Mutating a minibinder against a Pantoea DUF3225 protein

The target was a DUF3225 domain-containing protein from an unclassified Pantoea, possibly a single domain of it.

Target sequence: MIMNDPKTVREITDIVKAYDKALIENDLDAINAFFLNSEEIVRYGPNENLYGAKAIAAFRAARPAGPKPRSVTAIHVIVTGKDHAIAHTEFFTPDSDKCGRQTQCWSRFPDGWKIIGAHVSYIS

Starting binder: QKAFEEELAFLDEELREKLLKLLRKFLEMSYKPKTKEEKYAAHKAFAEKYREFREDHGIPESESDDDDQ

Structure prediction before any mutation:
């Protein structure tokens, strides 16, 4: 099994940057398009469990103000083969010294890379 | 009445553009390699600039824990 193929690591890094840009712009269509359109995916947030793409999209649609801005201080990427990756983002929001962590599980599909699982938490 | 509403929309749009410019600047710096000390300094600089932006434009601090990240 190939580990951390350089081209694939670069692809994932670029996609994570595109995700972060969509968050800043609060572009709900772009953000939602990164997630696999399946009711089997799961996103755990600090205060919520979201089961399925519909629940994730509904959660964001209910919050017109969008996410708090954040400063990304690290990105860690691991790729196994050419079609699976995990990206970890470390960040801070402006009002807290607690480090935030976002894990995204990515898989390659015919129409591009999609998030199949996500977890956001803060160090207590 | 219509002119007043258009004025508010213009101010919101201008404010949004200023905010996006600030956020894009910090996002761009996020992808440069950093030491541990530089990471924390970047956080503090971002937090200060964002606080200044809110105060300059009368934007209240939100305590919402909503996480659209």
């Amino acid at each position: 099994m190939i580990m951390n193929d350089p081209k694939t690591v670069r692809e994932i890094t670029d996609i994570v940057k595109a995700y972060d840009k969509a968050l800043i712009e609060n572009d709900l269509d772009a953000i939602n398009a990164f997630f696999l359109n399946s009711e089997e995916i799961v996103r755990y947030g600090p205060n919520e469990n979201l089961y399925g793409a519909k629940a994730i999209a509904a959660f964001r649609a209910a919050r017109p103000a969008g996410p708090k801005p954040r400063s990304v201080t690290a990105i860690h990427v691991i790729v196994t083969g050419k079609d699976h990756a995990i990206a970890h983002t470390e960040f801070f929001t402006p009002d807290s010294d607690k480090c935030g962590r976002q894990t995204q599980c990515w898989s390659r599909f015919p129409d591009g890379w999609k998030i199949i699982g996500a977890h956001v938490s803060y160090i207590s | 009445q219509k002119a007043f509403e258009e004025e508010l929309a213009f101010l919101d749009e201008e404010l949004r553009e200023k905010l996006l410019k600030l956020l894009r600047k910090f996002l761009e710096m996020s992808y440069k390699p950093k030491t541990k000390e530089e990471k924390y300094a970047a956080h503090k600089a971002f937090a200060e600039k964002y606080r200044e932006f809110r105060e300059d434009h009368g934007i209240p601090e939100s305590e919402s824990d909503d996480d659209d990240q």

Every structure and binding effect described here was predicted by computation, and none was measured.

1. The first mutant was Y31Q+H43L+D66K. Y31, in binder helix 1, lay against target K17 and hydrogen-bonded to D20. H43, in helix 2, touched target F92 and hydrogen-bonded to S96 and D97, while D66, in the tail, formed a salt bridge with target R63. Predicted affinity was lower, so the starting design remained the parent. No reliable bound structure emerged, but losing two rings and reversing a charge could each have contributed.

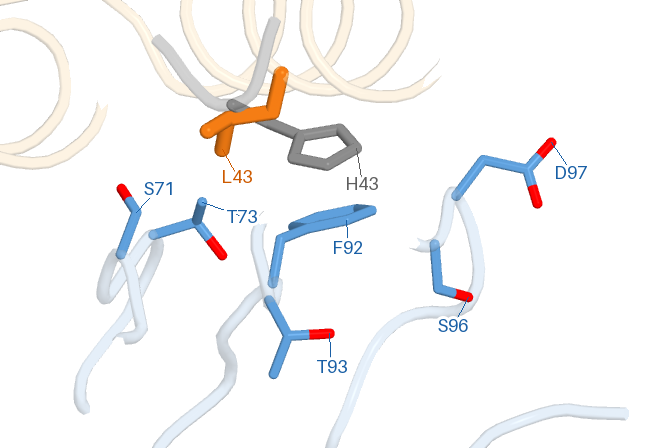
H43L near target F92, S96 and D97, with the old side chain gray, the new one orange and target residues blue. In every panel, a dashed line is a polar contact in that particular model; the text goes by what most predictions agree on, which may be fewer bonds.

2. In L27Q+P33V+A42L, helix 1 residue L27 had rested on target D20, K21 and I24. P33, between the helices, had no lasting contact, and A42 in helix 2 only grazed target S71. This mutant was predicted to bind better and became the parent. Q27 still touched target I24 and added a hydrogen bond to D20, while V33 and L42 made no stable contact. An amide plausibly suited this partly charged patch, although the mutations were not tested separately.

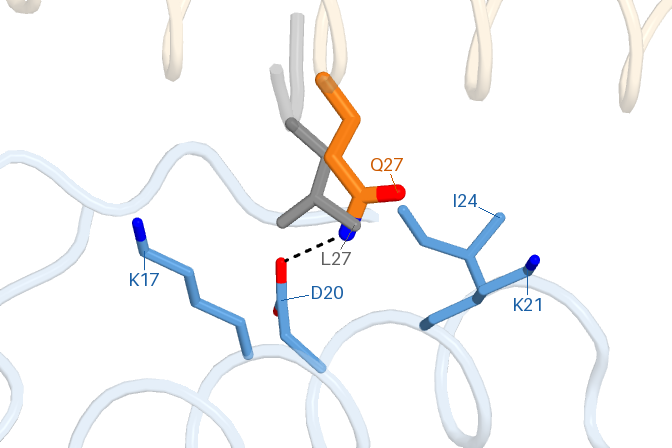
L27Q beside target D20, K21 and I24.

3. K44H+D66I replaced a helix 2 lysine that brushed target D97 and a tail aspartate that now touched target P46, N47 and Y122 and paired with K98. The combination was predicted to be harmful and was dropped. H44 had no lasting partner, and I66 lay against target R63 instead. Losing an acid among the target's basic residues may have been the cost.

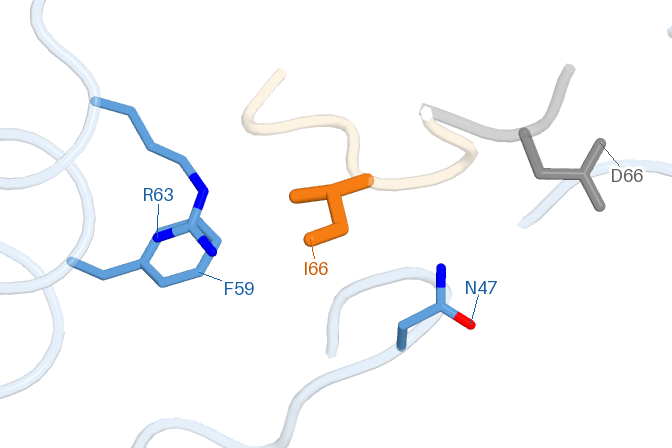
D66I with target N47, F59 and R63, the old binder overlaid on the new pose.

4. L23A+D67A shortened two side chains. L23 in helix 1 had contacted target I24 and P69, and D67 in the tail had paired with target R63 and touched P67, K68 and Y122. The mutant was predicted to bind better and took over as parent. A23 kept the leucine's partners, while A67 lay against target F59 and hydrogen-bonded to R43 through its backbone. Smaller side chains may have let the binder settle more comfortably, despite the lost salt bridge.

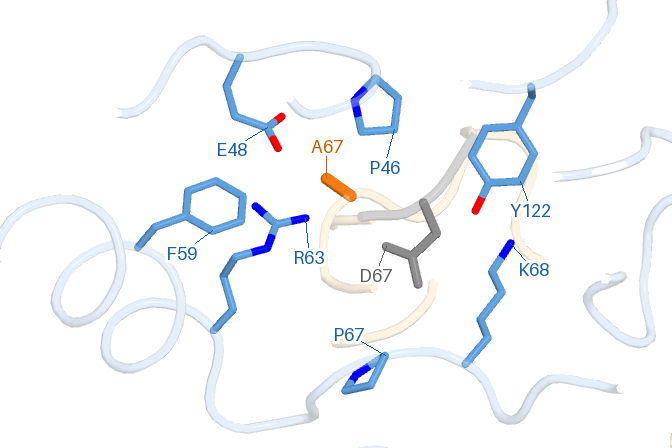
D67A among target F59, R63, P67, K68 and Y122.

5. Next came F46M+D66E. F46 in helix 2 sat on target P69 and P94, and D66 now touched target K68 and hydrogen-bonded to its backbone. Predicted affinity was much lower, and the parent was kept. M46 left target P69 for R70 and S71 while retaining P94, and E66 moved to target Y122. A flexible methionine may have fitted the prolines less well than a flat ring, though the longer acid could also have mattered.

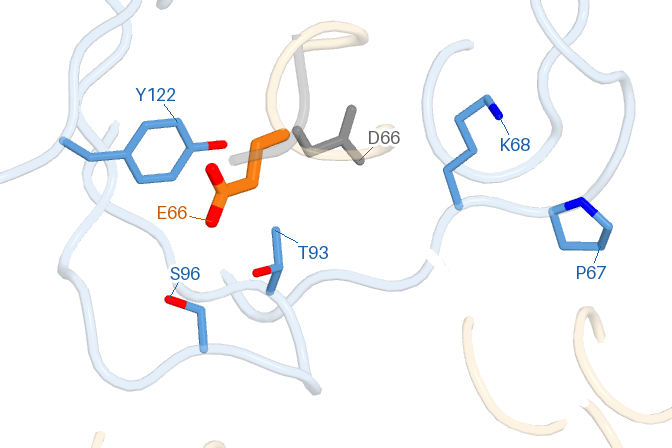
D66E near target P67, K68 and Y122.

6. L19F+Y50F changed L19 in helix 1, which had no regular target contact, and Y50 in helix 2, which rested on target P94. The pair was predicted to bind far worse and was discarded. F19 reached target P69 and F50 stayed on P94, while binder S30 lost its hydrogen bond to target V72. These modest changes did not explain so large a loss.

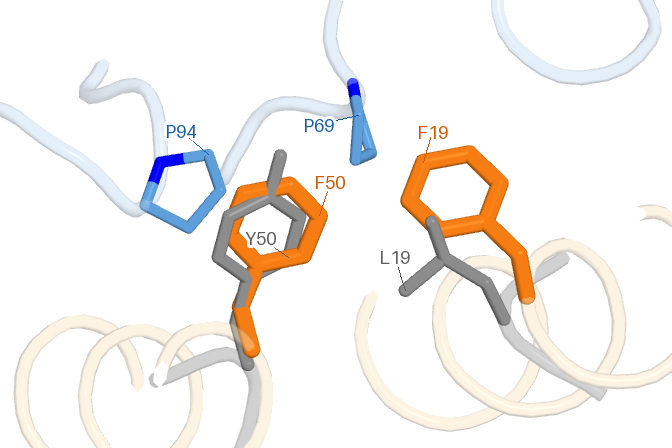
Y50F and L19F with target P69 and P94.

7. F46M+S62D again replaced the ring on target P69 and P94, together with a tail serine that hydrogen-bonded to target K68. The prediction was for much worse binding, leaving the parent unchanged. D62 formed a salt bridge with target K68, but M46 again left P69, and binder contacts with target V72 and T73 disappeared. The mutation shared with mutant 5, F46M, was the likelier cause.

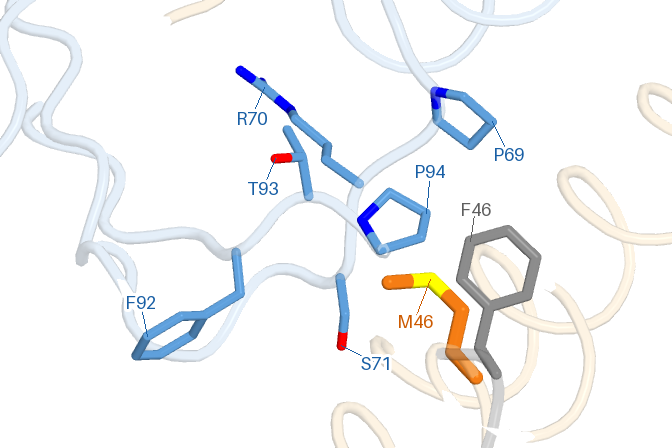
F46M near target P69, R70, S71, T93 and P94.

8. L8M+R24G+Y50M+S62N altered both helices and the tail. L8 had skimmed target A65, R24 had formed a salt bridge with E25, Y50 had touched P94, and S62 had hydrogen-bonded to K68. Together the mutations were predicted to be very harmful, and none was kept. The binder could not be placed with confidence. Glycine removed a charge pair and may have loosened helix 1, but losing the Y50 ring was another possible cause.

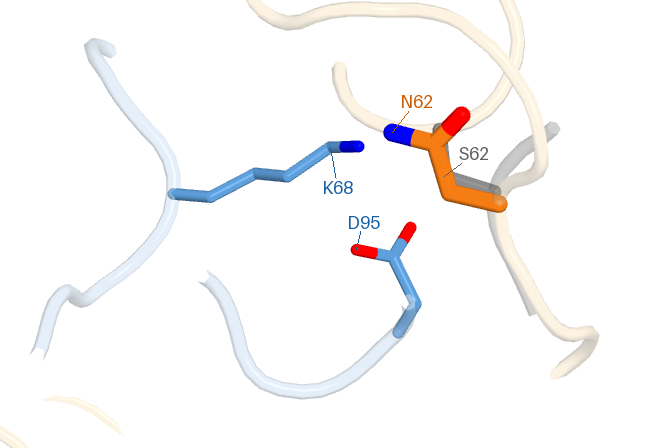
S62N with target K68 and D95.

9. In Y31R+Y50F, the first tyrosine had lain against target K17, D20 and V72, hydrogen-bonding to D20, and the second against P94. Predicted affinity fell sharply, and the parent stayed. There was no trustworthy structure to inspect. Arginine might have paired with target D20, but it also brought positive charge toward K17. Y50F, shared with mutant 6, was suspect as well.

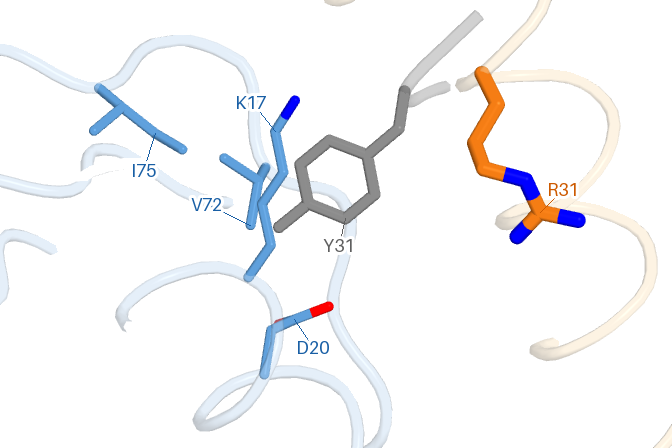
Y31R near target K17, D20 and V72.

10. Q27T+Y31E changed both helix 1 residues that hydrogen-bonded to target D20. Q27 also touched target I24, and Y31 covered K17 and V72. This mutant was predicted to bind far worse and was set aside. Its bound position was uncertain. Threonine may have been too short to reach target D20, and glutamate may have repelled it. As with glutamine and arginine, position 31 had also lost its aromatic surface.

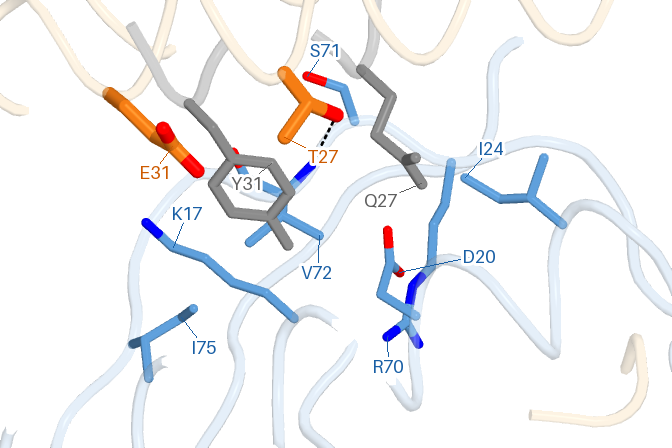
Q27T and Y31E with target K17, D20, I24 and V72.

11. The next mutant was S30I+K36S+Y40K+D65I. S30 in helix 1 had hydrogen-bonded to the backbone of target V72. In helix 2, K36 had touched target T73 and paired with E90, and Y40 had rested on F92. D65 in the tail had only grazed target P46, N47 and Y122. The set was predicted to be roughly harmless but offered no gain, so the parent was retained. K40 still touched target F92, S36 lost contact, and both isoleucines made only glancing contacts. Binder Q27 gave up a hydrogen bond to target D20 and gained one to V72, so gains may have offset losses.

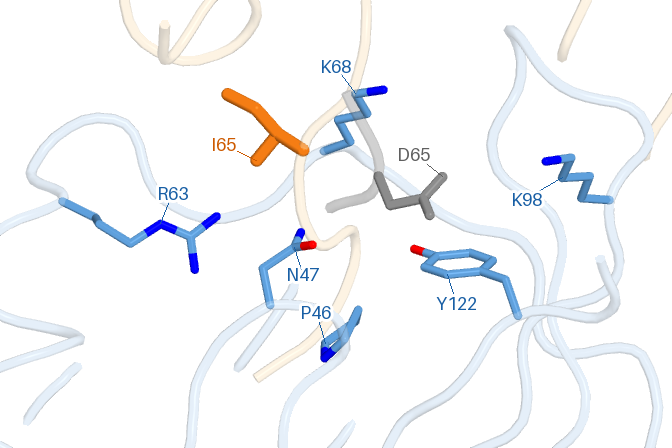
D65I near target P46, N47, K68 and Y122.

12. E5F+A47L put larger hydrophobic residues at E5 in helix 1, which touched target A65, and A47 in helix 2, which touched P94. Much lower affinity was predicted, and the mutant was dropped. Without a dependable structure, the cause remained open. Branched leucine may have suited the polar loop around target P94 poorly, or phenylalanine may have disturbed the start of helix 1.

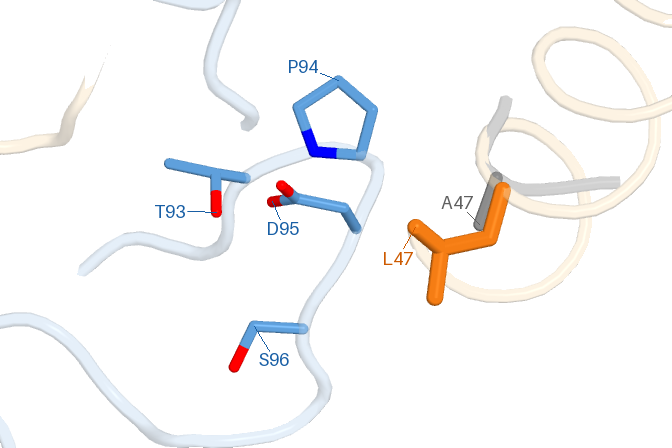
A47L beside target T93, P94, D95 and S96.

13. S30G+A47K+S62D+D68A changed residues that had contacted target V72, P94 and K68, respectively, plus a tail aspartate that paired with target R63 and touched R60, G66 and P67. Predicted affinity was higher, making this the new parent. K47 stayed on target P94, hydrogen-bonded to the S96 backbone and formed a salt bridge with D97, while D62 paired with target K68. A68 kept its backbone bond to target R60 and its contact with P67, and G30 made no lasting contact. The new charge pairs plausibly outweighed the losses, though no mutation was isolated.

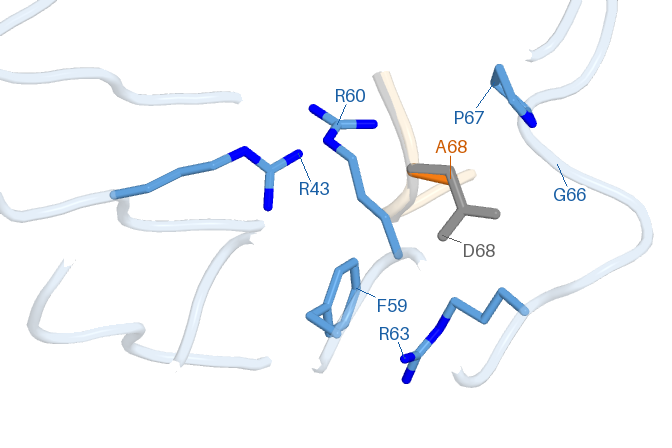
D68A among target R60, R63, G66 and P67.

14. L19F+F26Y changed two helix 1 residues without regular target contacts. Predicted affinity was essentially unchanged, and mutant 13 remained the parent. F19 touched target P69, Y26 found no partner, and binder Q27, H43 and K47 each lost a hydrogen bond. That F19 was tolerated here pointed toward Y50F as the problem in mutant 6, although the parents differed.

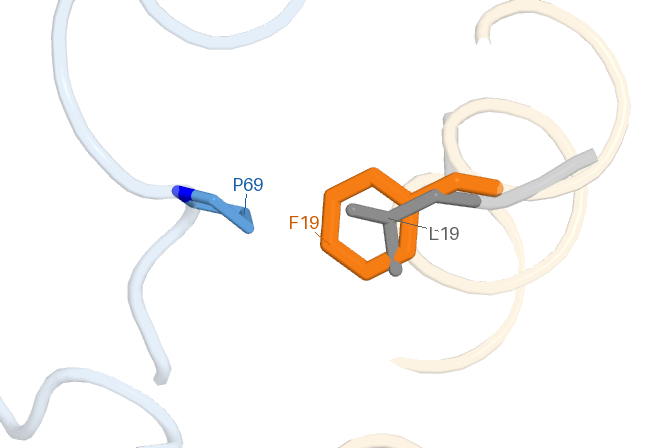
L19F next to target P69.

15. L19F+F26Y+F46M combined those two mutations with replacement of the helix 2 ring on target P69 and P94. It was predicted to bind far worse than the parent and was rejected. F19 spread over target P69, R70, S71, T93 and P94, M46 moved to T73, and Y26 still had no partner. Comparison with mutant 14 isolated F46M as the harmful change in this background. A ring supplied from position 19 apparently could not stand in for F46.

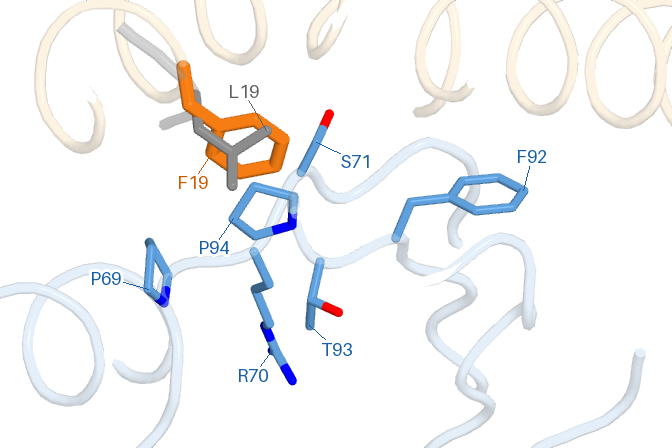
L19F with target P69, R70, S71, T93 and P94, the old binder overlaid on the new pose.

16. In Y40L+F46L+E63V+D65N, Y40 had rested on target F92, and F46 on P69 and P94. In the tail, E63 had brushed target K68, D95 and S96, and D65 had touched P46 and Y122 and paired with K98. The mutant was predicted to bind worse, so the parent stood. L40 and V63 had no lasting contacts, L46 touched target T93 and P94 but not P69, and N65 shifted to target K68, P69 and D95. Leucine, like methionine, seemed unable to span the prolines, though the other losses may have contributed.

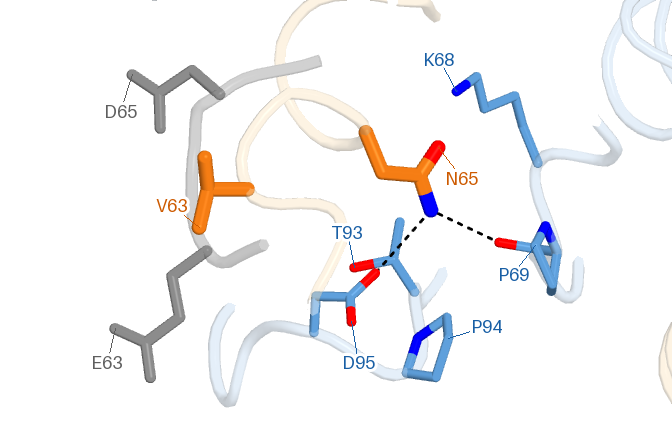
D65N and E63V near target K68, P69 and D95, the old binder overlaid on the new pose.

17. L19F+F46M+E52A replaced F46 on the target prolines along with L19 and helix 2 residue E52, neither of which regularly touched the target. The combination was predicted to be strongly harmful and was not kept. The binder shifted, with F19 again over the prolines, M46 at target T73 and A52 out of contact. Binder A23 lost target I24 and P69, and R24 lost its salt bridge to E25. The resemblance to mutant 15 again implicated F46M.

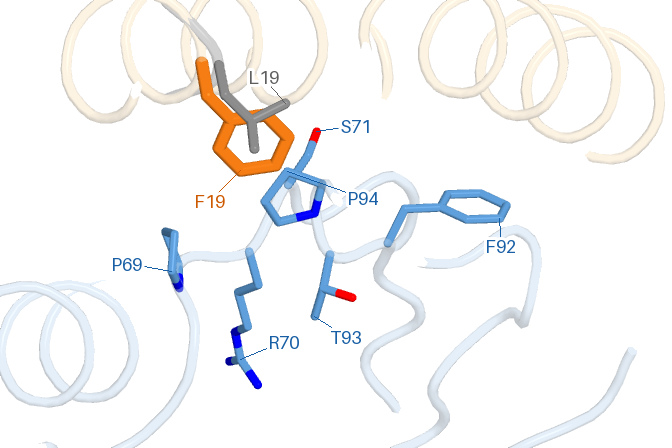
L19F with target P69, S71 and P94, the old binder overlaid on the new pose.

The best design was mutant 13, which carried L23A+L27Q+S30G+P33V+A42L+A47K+S62D+D67A+D68A. It was predicted to bind far better than the starting design, with a confidently modelled interface.

Final binder: QKAFEEELAFLDEELREKLLKLARKFQEMGYKVKTKEEKYALHKAFKEKYREFREDHGIPEDESDDAAQ

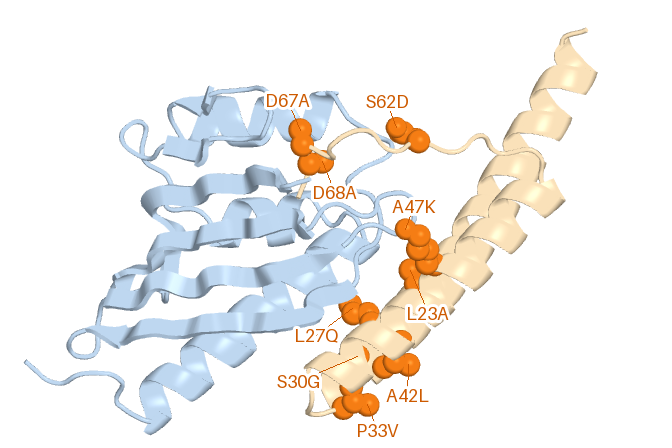
The final complex, with the target pale blue, the binder pale orange and side chains that differ from the start as orange spheres.

The predictions favored a binder that gripped this target with both helices and its tail. In helix 2, the best-supported preference was for the F46 ring across target P69 and P94, with Y50 alongside and H43 on target S71 and F92. In helix 1, they favored Q27 and Y31 as hydrogen-bond donors to target D20, a small A23 against I24 and P69, and R24 opposite E25. Around these, the best design matched charges, with binder K47 facing target D97, R54 facing D95, D62 facing K68 and D65 facing K98. Alanine sufficed at tail positions 67 and 68, whose backbones bonded to target R43 and R60, while the unmutated Q69 bonded to target Y19, R60, R70 and Q102.

The clearest thing to avoid was methionine at binder position 46. Every mutant that replaced Y31, Y50 or D66 also had lower predicted affinity, though always alongside other mutations. Overall, the predictions favored keeping the central aromatic rings and placing complementary polar and charged side chains around them.